Reading a nanobody interface on shikimate kinase, one swap at a time

An arginine stands out on this face of shikimate kinase, the enzyme that adds a phosphate to shikimate on the route to aromatic amino acids. It sits on a helix beside greasy side chains, so a binder meets a positive charge and an oily patch almost together. The partner here is a nanobody, a single antibody domain that makes contact mainly through three loops, CDR1, CDR2 and CDR3.

Target, shikimate kinase: MRNLILVGPMGAGKSTIGRLLAKELRLLFKDSDKEIELRCGANIPWIFDKEGEPGFRDREQAMIAELCALDGVVLATGGGAVMREANRQALHQGGRVIYLHASVEQQVGRTARDRNRPLLRTANPEATLRTLLETRDPLYREIADLVVETDERPPRMVVIDILERLQQLPPR
Starting nanobody: QVQLQESGGGLVQPGGSLRLSCAASGSPIRIYVMGWYRQPPGKQREWVATILSDGETFYADSVKGRFAISRDNAKNTVYLQMNDLKPEDTAVYYCNALRYLEQSWGQGTQVTVSS

The two are predicted to dock like this:
């Protein structure tokens, strides 16, 4: 097992859970969205504005490939990373994939105060989140080794659930 | 590479107590996530308890309030205090150490709860 990879929708706690996992496992934590921003010197909304979604997805694909080639990291990914087959292949080959599932209701609650997300600048953010999850849920499940529910659970309990289930996975 | 050896198992009557020990060598246990697991007869291995690096402890619902995991870093040993034992606690108990996505298992110690 080379890396531990977190996938799932916004509001599922990928960065929070990922940092806690990395601490307990003595691994480095990487967030692909943050790494894209650092390399570009710009935040994601700016990249979307200047290069469009296709430009961002090209950068995301390159970054995912680079990060999945590392060893010994906990990698948090953007919610849309699974949309490209190349990314699904890289993530699946890069390590153990954990799908952090959050219901649309929890995603709505978590994102209602953060109105600066490009895909949620609509009249009906709940409908947008539901459509995104419906599209992406099968893709998360396609590559996931574990599916972990996060709805209204303390982050430390989610971490324990992941740790105990990781030890029960068969070797690859 | 840490090596783990469990001890303290045996035959006990329902309602009784046992204390399991997991002695570690080759590495200090303080740098691992340490846990206890068990395999009942004819069933899959199941999680029992975990102690994190900061000392916080977690338990499976089936053992909460009856079992207590602890760690003695100076003796390089993890313990499982088992109280109010029930026949369904009968299993081989395994110690596990997890670090860097690698895990080490002990050989196991048998606990049998029977009248």
């Amino acid at each position: 097992m080379r890396n531990l990879i977190l996938v799932g929708p916004m509001g599922a706690g990928k960065s929070t859970i990922g940092r806690l996992l990395a601490k307990e496992l003595r691994l480095l934590f990487k967030d692909s969205d943050k790494e894209i921003e650092l390399r570009c010197g710009a935040n994601i909304p700016w990249i979307f504005d200047k290069e469009g979604e296709p430009g961002f997805r090209d950068r995301e694909q390159a970054m995912i490939a680079e990060l999945c080639a590392l060893d010994g990291v906990v990698l948090a990914t953007g919610g849309g990373a699974v949309m490209r087959e190349a990314n699904r292949q890289a993530l699946h080959q890069g390590g153990r994939v954990i799908y952090l599932h959050a219901s649309v209701e929890q995603q709505v609650g978590r994102t209602a105060r953060d109105r600066n997300r490009p895909l949620l600048r609509t009249a009906n953010p709940e409908a947008t989140l539901r459509t995104l999850l419906e599209t992406r849920d099968p893709l998360y499940r396609e590559i996931a080794d574990l599916v972990v529910e996060t709805d209204e659970r303390p982050p430390r309990m989610v971490v324990i659930d992941i740790l105990e289930r990781l030890q029960q996975l068969p070797p690859r | 590479q840490v090596q783990l050896q469990e001890s303290g198992g045996g035959l006990v009557q329902p309602g009784g107590s046992l204390r399991l020990s997991c002695a570690a060598s080759g590495s200090p246990i303080r740098i691992y996530v340490m846990g206890w697991y068990r395999q009942p007869p004819g069933k899959q291995r199941e999680w029992v308890a975990t102690i994190l690096s900061d000392g916080e402890t977690f338990y499976a619902d089936s053992v909460k309030g009856r079992f207590a995991i602890s760690r003695d870093n100076a003796k390089n040993t993890v313990y499982l205090q088992m109280n109010d034992l029930k026949p369904e606690d009968t299993a081989v108990y395994y110690c596990n150490a997890l670090r860097y996505l690698e895990q080490s298992w002990g050989q196991g110690t048998q606990v049998t709860v029977s009248s």

Both chains are numbered sequentially, so the nanobody positions do not follow an antibody scheme. The structures and binding effects below all come from computation; none was measured.

The arginine is Arg156. In the starting model, the nanobody's Asp54 and Glu56 in CDR2 both form salt bridges with it. Nearby, Trp47, Thr50, Leu52 and Phe58 gather on the target's Ile160. CDR3 covers the other side, where Tyr100 pairs backbone to backbone with the target's Leu25, and Leu101 rests on Asn3 and Leu27. Each design below is compared with the parent sequence, meaning the best one so far.

1. What happens when a small polar residue in CDR2 becomes a long, charged one, S53R?
Result: S53R ranks better and becomes the parent sequence. Ser53 bonds to the target's Glu24 through both its backbone and its side chain. Arg53 instead reaches the backbone of Lys23 with its side chain and lies against Arg26. That places two positive charges close together, but the longer side chain's added reach probably outweighs the cost.

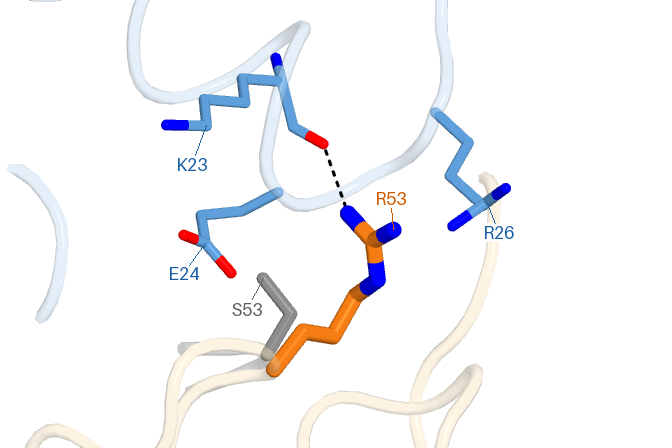
S53R in close-up, with the old side chain gray, the new one orange, and the target's Lys23, Glu24 and Arg26 blue. Only one of the repeated predictions is pictured each time, with dashes for its possible hydrogen bonds; only those that persist from model to model count as bonds in the text.

2. Can three positions change at once, with V33R in CDR1, E56F in CDR2 and Q103Y in CDR3?
Result: This design is a far poorer predicted binder, and the parent sequence stays. Val33 had rested on the target's Glu24, Glu56 had paired with Arg156, and Gln103 had bonded to the backbone of Gln167. The model finds no trustworthy placement for the triple variant, so its new contacts can't be read. Nor can the loss be assigned to any one swap.

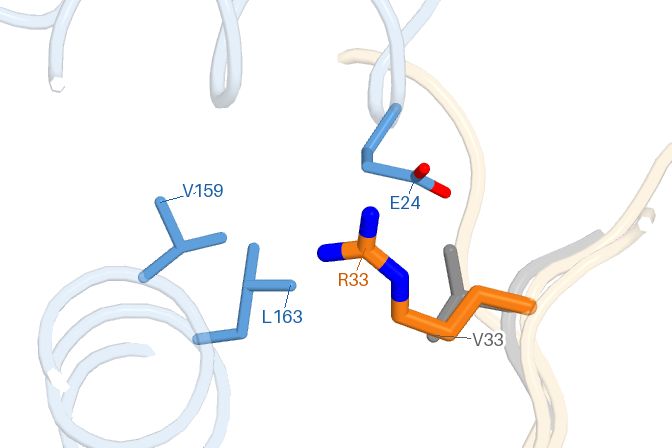
V33R laid onto the earlier design's pose, near the target's Glu24, Val159 and Leu163.

3. Does a hydroxyl on the aromatic ring at CDR2 position 58 matter, as in F58Y?
Result: Hardly at all; F58Y ranks about level with the parent sequence, which is kept. Phe58 touches the target's Arg156, Met157 and Ile160. Tyr58 holds on to Met157 and Ile160 but loses Arg156. Keeping an aromatic ring of similar size is the likely reason so little changes.

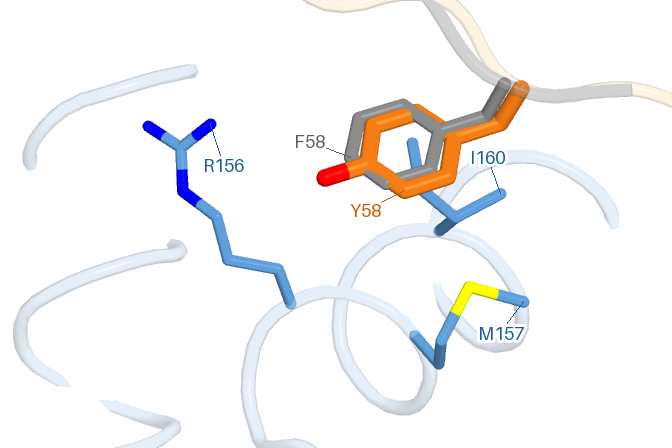
F58Y beside the target's Arg156, Met157 and Ile160.

4. What does trimming a neighboring CDR2 side chain do, in T57A?
Result: T57A makes no real difference by the score, and the parent sequence stays. Neither Thr57 nor Ala57 has a steady contact with the target. Elsewhere, the nanobody's Asn96 gains a contact with Gln167 while Phe58 gives one up with Arg156. A position that faces no target residue would be expected to tolerate a small trim.

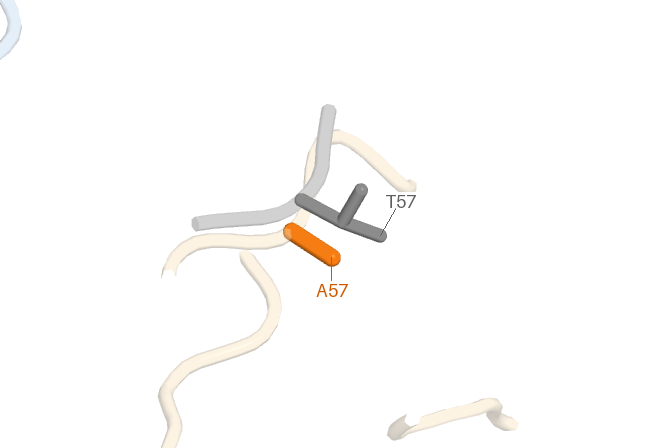
T57A in CDR2, where no target residue lies close enough to be drawn.

5. Is a large aromatic side chain needed in the middle of CDR3, or will a slimmer polar one do, as in Y100Q?
Result: Y100Q is predicted to strengthen binding by a large margin, and it becomes the parent sequence. Gln100 keeps the backbone pairing with the target's Leu25 and still lies against Arg26 and Leu27. It loses Tyr100's contact with Met1, and Phe58 again loses Arg156. The listed contacts shrink rather than grow, so they don't explain the gain.

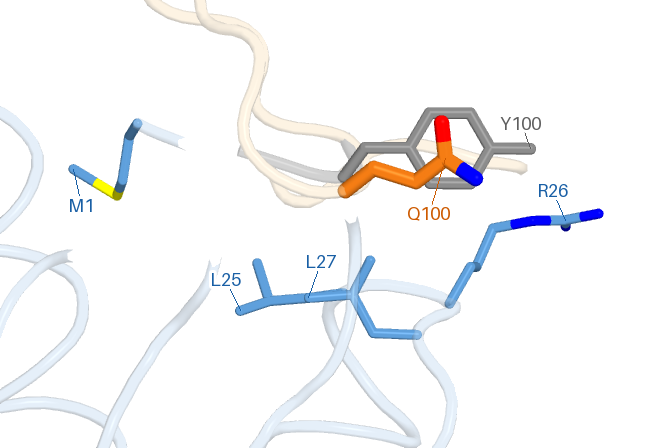
Y100Q among the target's Met1, Leu25, Arg26 and Leu27.

6. How does the interface take three swaps spread over its loops: I31W in CDR1, L52N in CDR2 and Q103N in CDR3?
Result: The modelled interaction gets much weaker, and the parent sequence is retained. Ile31 had covered the target's Arg26, Leu52 had sat against Glu24 and Ile160, and Gln103 had touched Gln167. No reliable pose emerges for the new trio. Asn52 does put a polar group where a greasy one met Ile160, but this design can't separate that effect from the other two.

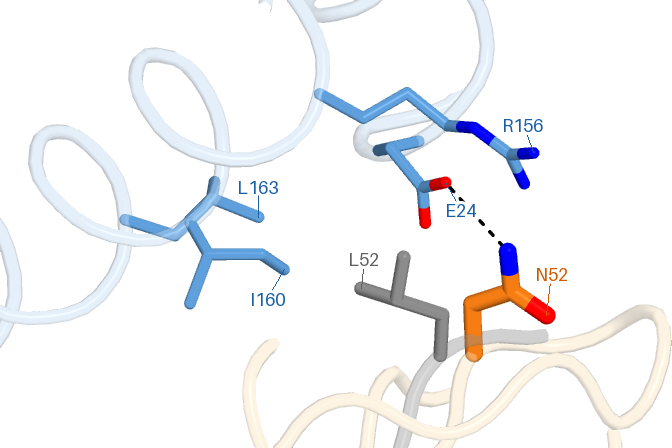
L52N near the target's Glu24, Arg156, Ile160 and Leu163.

7. Can a neutral amide early in CDR3 be exchanged for an acid, N96E?
Result: N96E ranks far worse, so the parent sequence is unchanged. Asn96 uses its side chain to hydrogen-bond with the target's Gln167 and also lies against it. With Glu96 the model no longer settles on a dependable pose. The added negative charge is a plausible culprit, since the neutral Gln167 offers it no opposite charge.

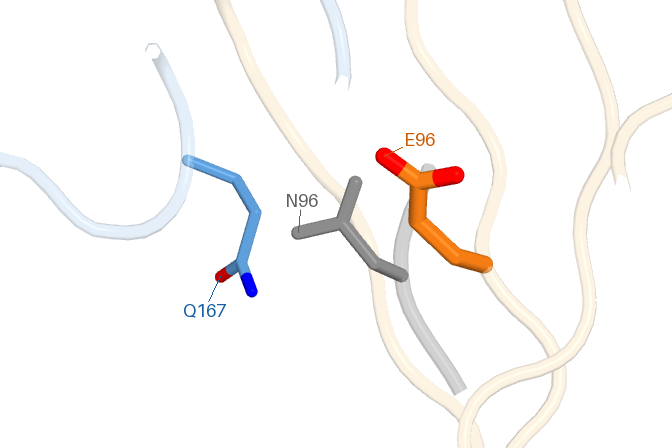
N96E facing the target's Gln167.

8. Would a bigger, aromatic side chain serve CDR2 position 52 better, as in L52Y?
Result: No; L52Y is predicted to weaken binding greatly, and it is not carried forward. Leu52 nestles against the target's Glu24 and Ile160. Once Tyr52 replaces it, the predicted pose can't be trusted. This is a single swap, so the loss belongs to position 52, and the bulk of tyrosine is a likely cause.

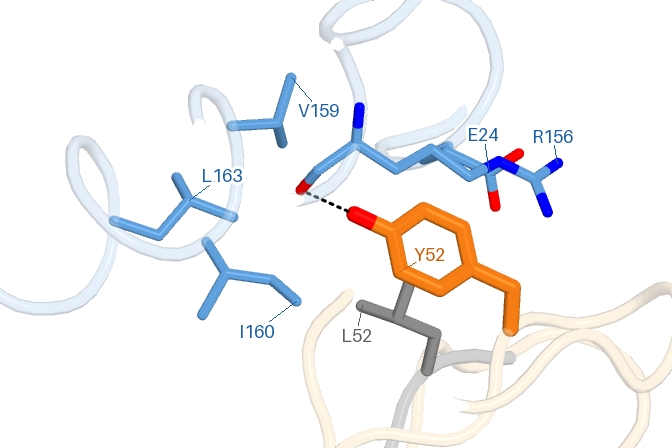
L52Y near the target's Glu24, Arg156, Val159, Ile160 and Leu163.

9. What if the acid at CDR2 position 56 becomes a neutral, greasy side chain, E56M?
Result: E56M is inferior by the score, though it is no collapse, and the parent sequence stands. Glu56 forms a salt bridge with the target's Arg156, whereas Met56 only grazes that residue. Thr50 picks up a contact with Ile160, which evidently does not make up the difference. Losing a negative charge opposite a positive one is the simplest explanation.

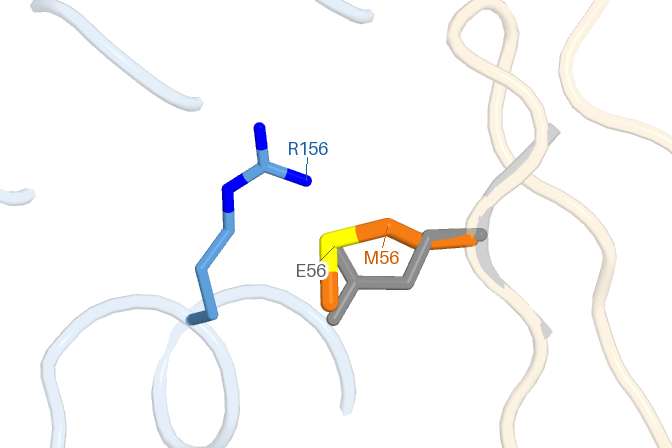
E56M beside the target's Arg156.

10. Could CDR2 position 52 carry a charge instead of a greasy side chain, L52E?
Result: L52E is a far poorer predicted binder, leaving the parent sequence in place. The contacts at stake are again those of Leu52 with the target's Glu24 and Ile160, and again the variant has no dependable pose. Glu52 would bring a negative charge to a spot shared by an acid and a greasy residue, and probably suits neither.

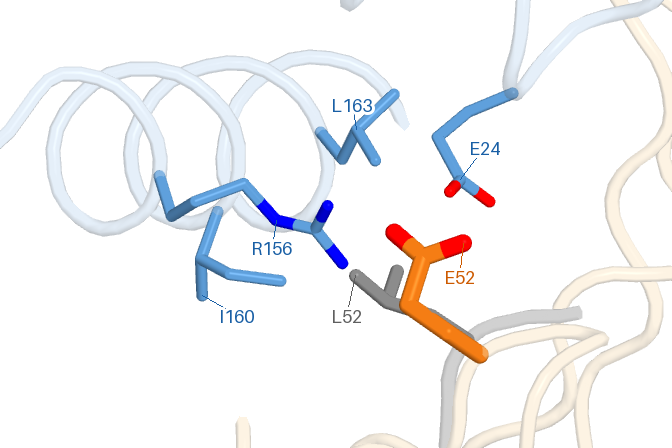
L52E laid onto the earlier design's pose, near the target's Glu24, Arg156, Ile160 and Leu163.

11. In CDR3, what follows from replacing a positive residue with a greasy one, R99L?
Result: The modelled interaction gets stronger, and R99L joins the parent sequence. Arg99 lies against the target's Arg26, with two like charges close together. Leu99 still covers Arg26 but brings no charge of its own. Relief from that repulsion is the likely source of the gain.

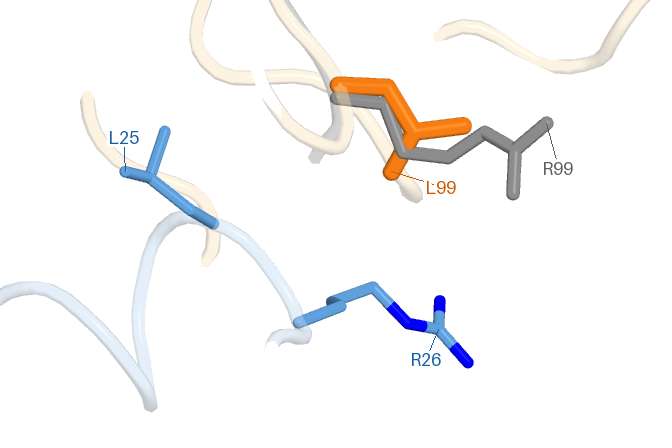
R99L near the target's Leu25 and Arg26.

12. What do F58D in CDR2 and L101M and Q103S in CDR3 do together?
Result: The trio ranks better and becomes the parent sequence. Asp58 still touches the target's Met157 and Ile160, as Phe58 did. Met101 keeps Met1, Asn3 and Leu27 and adds Leu4. Ser103 bonds to Gln167 through its side chain, though it loses the packing Gln103 had there. Elsewhere, Val33 gains Leu163, Leu52 gains Arg156 and Arg53 gains Glu24, while Glu56 loses its salt bridge with Arg156, Tyr37 its hydrogen bond to Gln167 and Asn96 its packing there. The three swaps arrive together, so none can claim the gain.

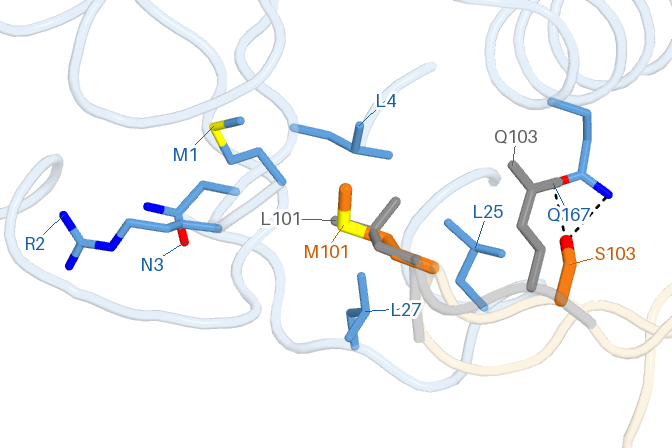
L101M and Q103S with the target's Met1, Arg2, Asn3, Leu4, Leu25, Leu27 and Gln167.

13. Can larger or greasier side chains go in at three places, with D58Y in CDR2 and L99F and Q100M in CDR3?
Result: This design ranks worse, and the parent sequence is kept. Tyr58 and Phe99 retain their predecessors' contacts, with Met157 and Ile160 for the first and Arg26 for the second. Met100 keeps the backbone pairing with Leu25 but loses Gln100's side-chain bond to the backbone of Arg26, which methionine is poorly suited to replace. Val33, Thr50 and Leu52 also lose contacts with Leu163, Ile160 and Arg156 respectively. The blame can't be divided among the swaps.

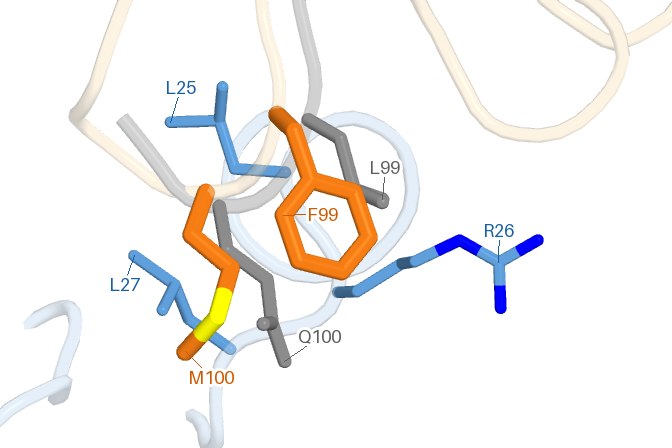
Q100M and L99F near the target's Leu25, Arg26 and Leu27.

14. How much can the center of CDR2 be rebuilt, with T50H, L52I and D54S?
Result: The combination is predicted to weaken binding severely, so the parent sequence remains. Thr50 had rested on the target's Ile160, and Leu52 had touched Glu24, Arg156, Val159 and Ile160. Asp54 had held Arg156 in a salt bridge despite lying close to the like-charged Glu24. The variant gives no trustworthy pose. Ser54 can't supply the lost charge, but how much that matters beside the other two swaps is unknown.

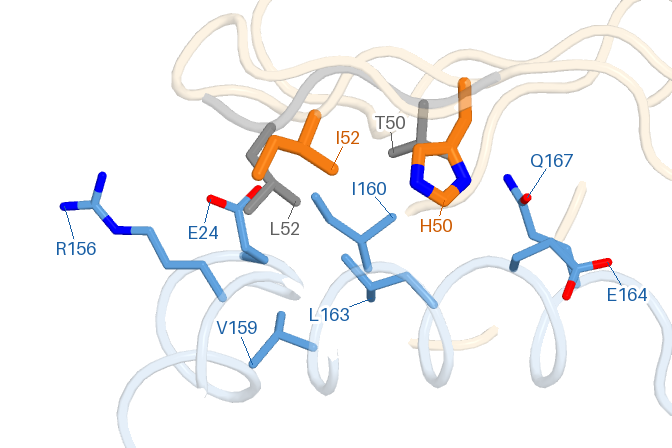
L52I and T50H near the target's Glu24, Arg156, Val159, Ile160, Leu163, Glu164 and Gln167.

15. Can an aromatic residue take over from the arginine at CDR2 position 53, R53Y?
Result: R53Y ranks far worse, and the parent sequence holds. Arg53 bonds through its side chain to the backbones of the target's Lys23 and Glu24, and its own backbone bonds to Glu24. Tyr53 only lies against those two residues, and the contact with Arg26 is gone. Leu52 and Asp54 also lose their packing on Arg156. The missing hydrogen bonds are the likeliest reason.

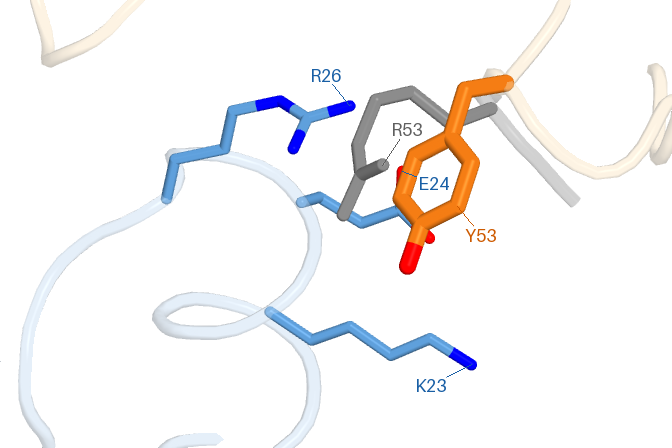
R53Y near the target's Lys23, Glu24 and Arg26.

The best design overall is therefore the one that emerged from trial 12. It carries S53R, Y100Q, R99L, F58D, L101M and Q103S, and it ranks far better than the starting nanobody, with a confidently predicted interface. Whether it binds in reality is unknown.

Best design: QVQLQESGGGLVQPGGSLRLSCAASGSPIRIYVMGWYRQPPGKQREWVATILRDGETDYADSVKGRFAISRDNAKNTVYLQMNDLKPEDTAVYYCNALLQMESSWGQGTQVTVSS

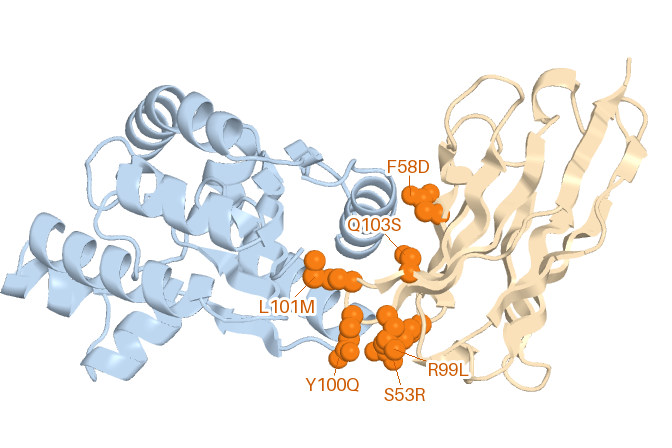
The whole complex, with the target pale blue, the nanobody pale orange, and the side chains that differ from the start shown as orange spheres.

What this target wants from a binder

The predictions favor a compact, greasy side chain at position 52, set against the target's Glu24 and Ile160. Tyrosine and glutamate each fail there alone, and asparagine and isoleucine appear only in combinations that fail. Next to it, position 53 favors arginine, which can bond to the backbones of Lys23 and Glu24; serine is weaker and tyrosine much weaker.

Arg156 calls for negative charge nearby. Glu56 outranks methionine, although its salt bridge is absent from the best model, where Asp54 keeps one. Asp54 itself was changed only alongside other residues, so its importance is likely but not isolated.

In CDR3, the predictions favor neutral Asn96 facing Gln167, and glutamate is best avoided there. Position 99 does better with leucine than with a second positive charge beside Arg26. Position 100 clearly prefers glutamine to tyrosine, for reasons the contacts leave open. Phenylalanine at 99 and methionine at 100 were tried only together, in a design that lost ground.

Other positions deserve caution. Phenylalanine and tyrosine are equivalent at 58, while aspartate there, methionine at 101 and serine at 103 earned their places only as a group. Trp47 and Leu98 cover greasy parts of the target in the best model but were never varied, so keeping them is prudent rather than proven.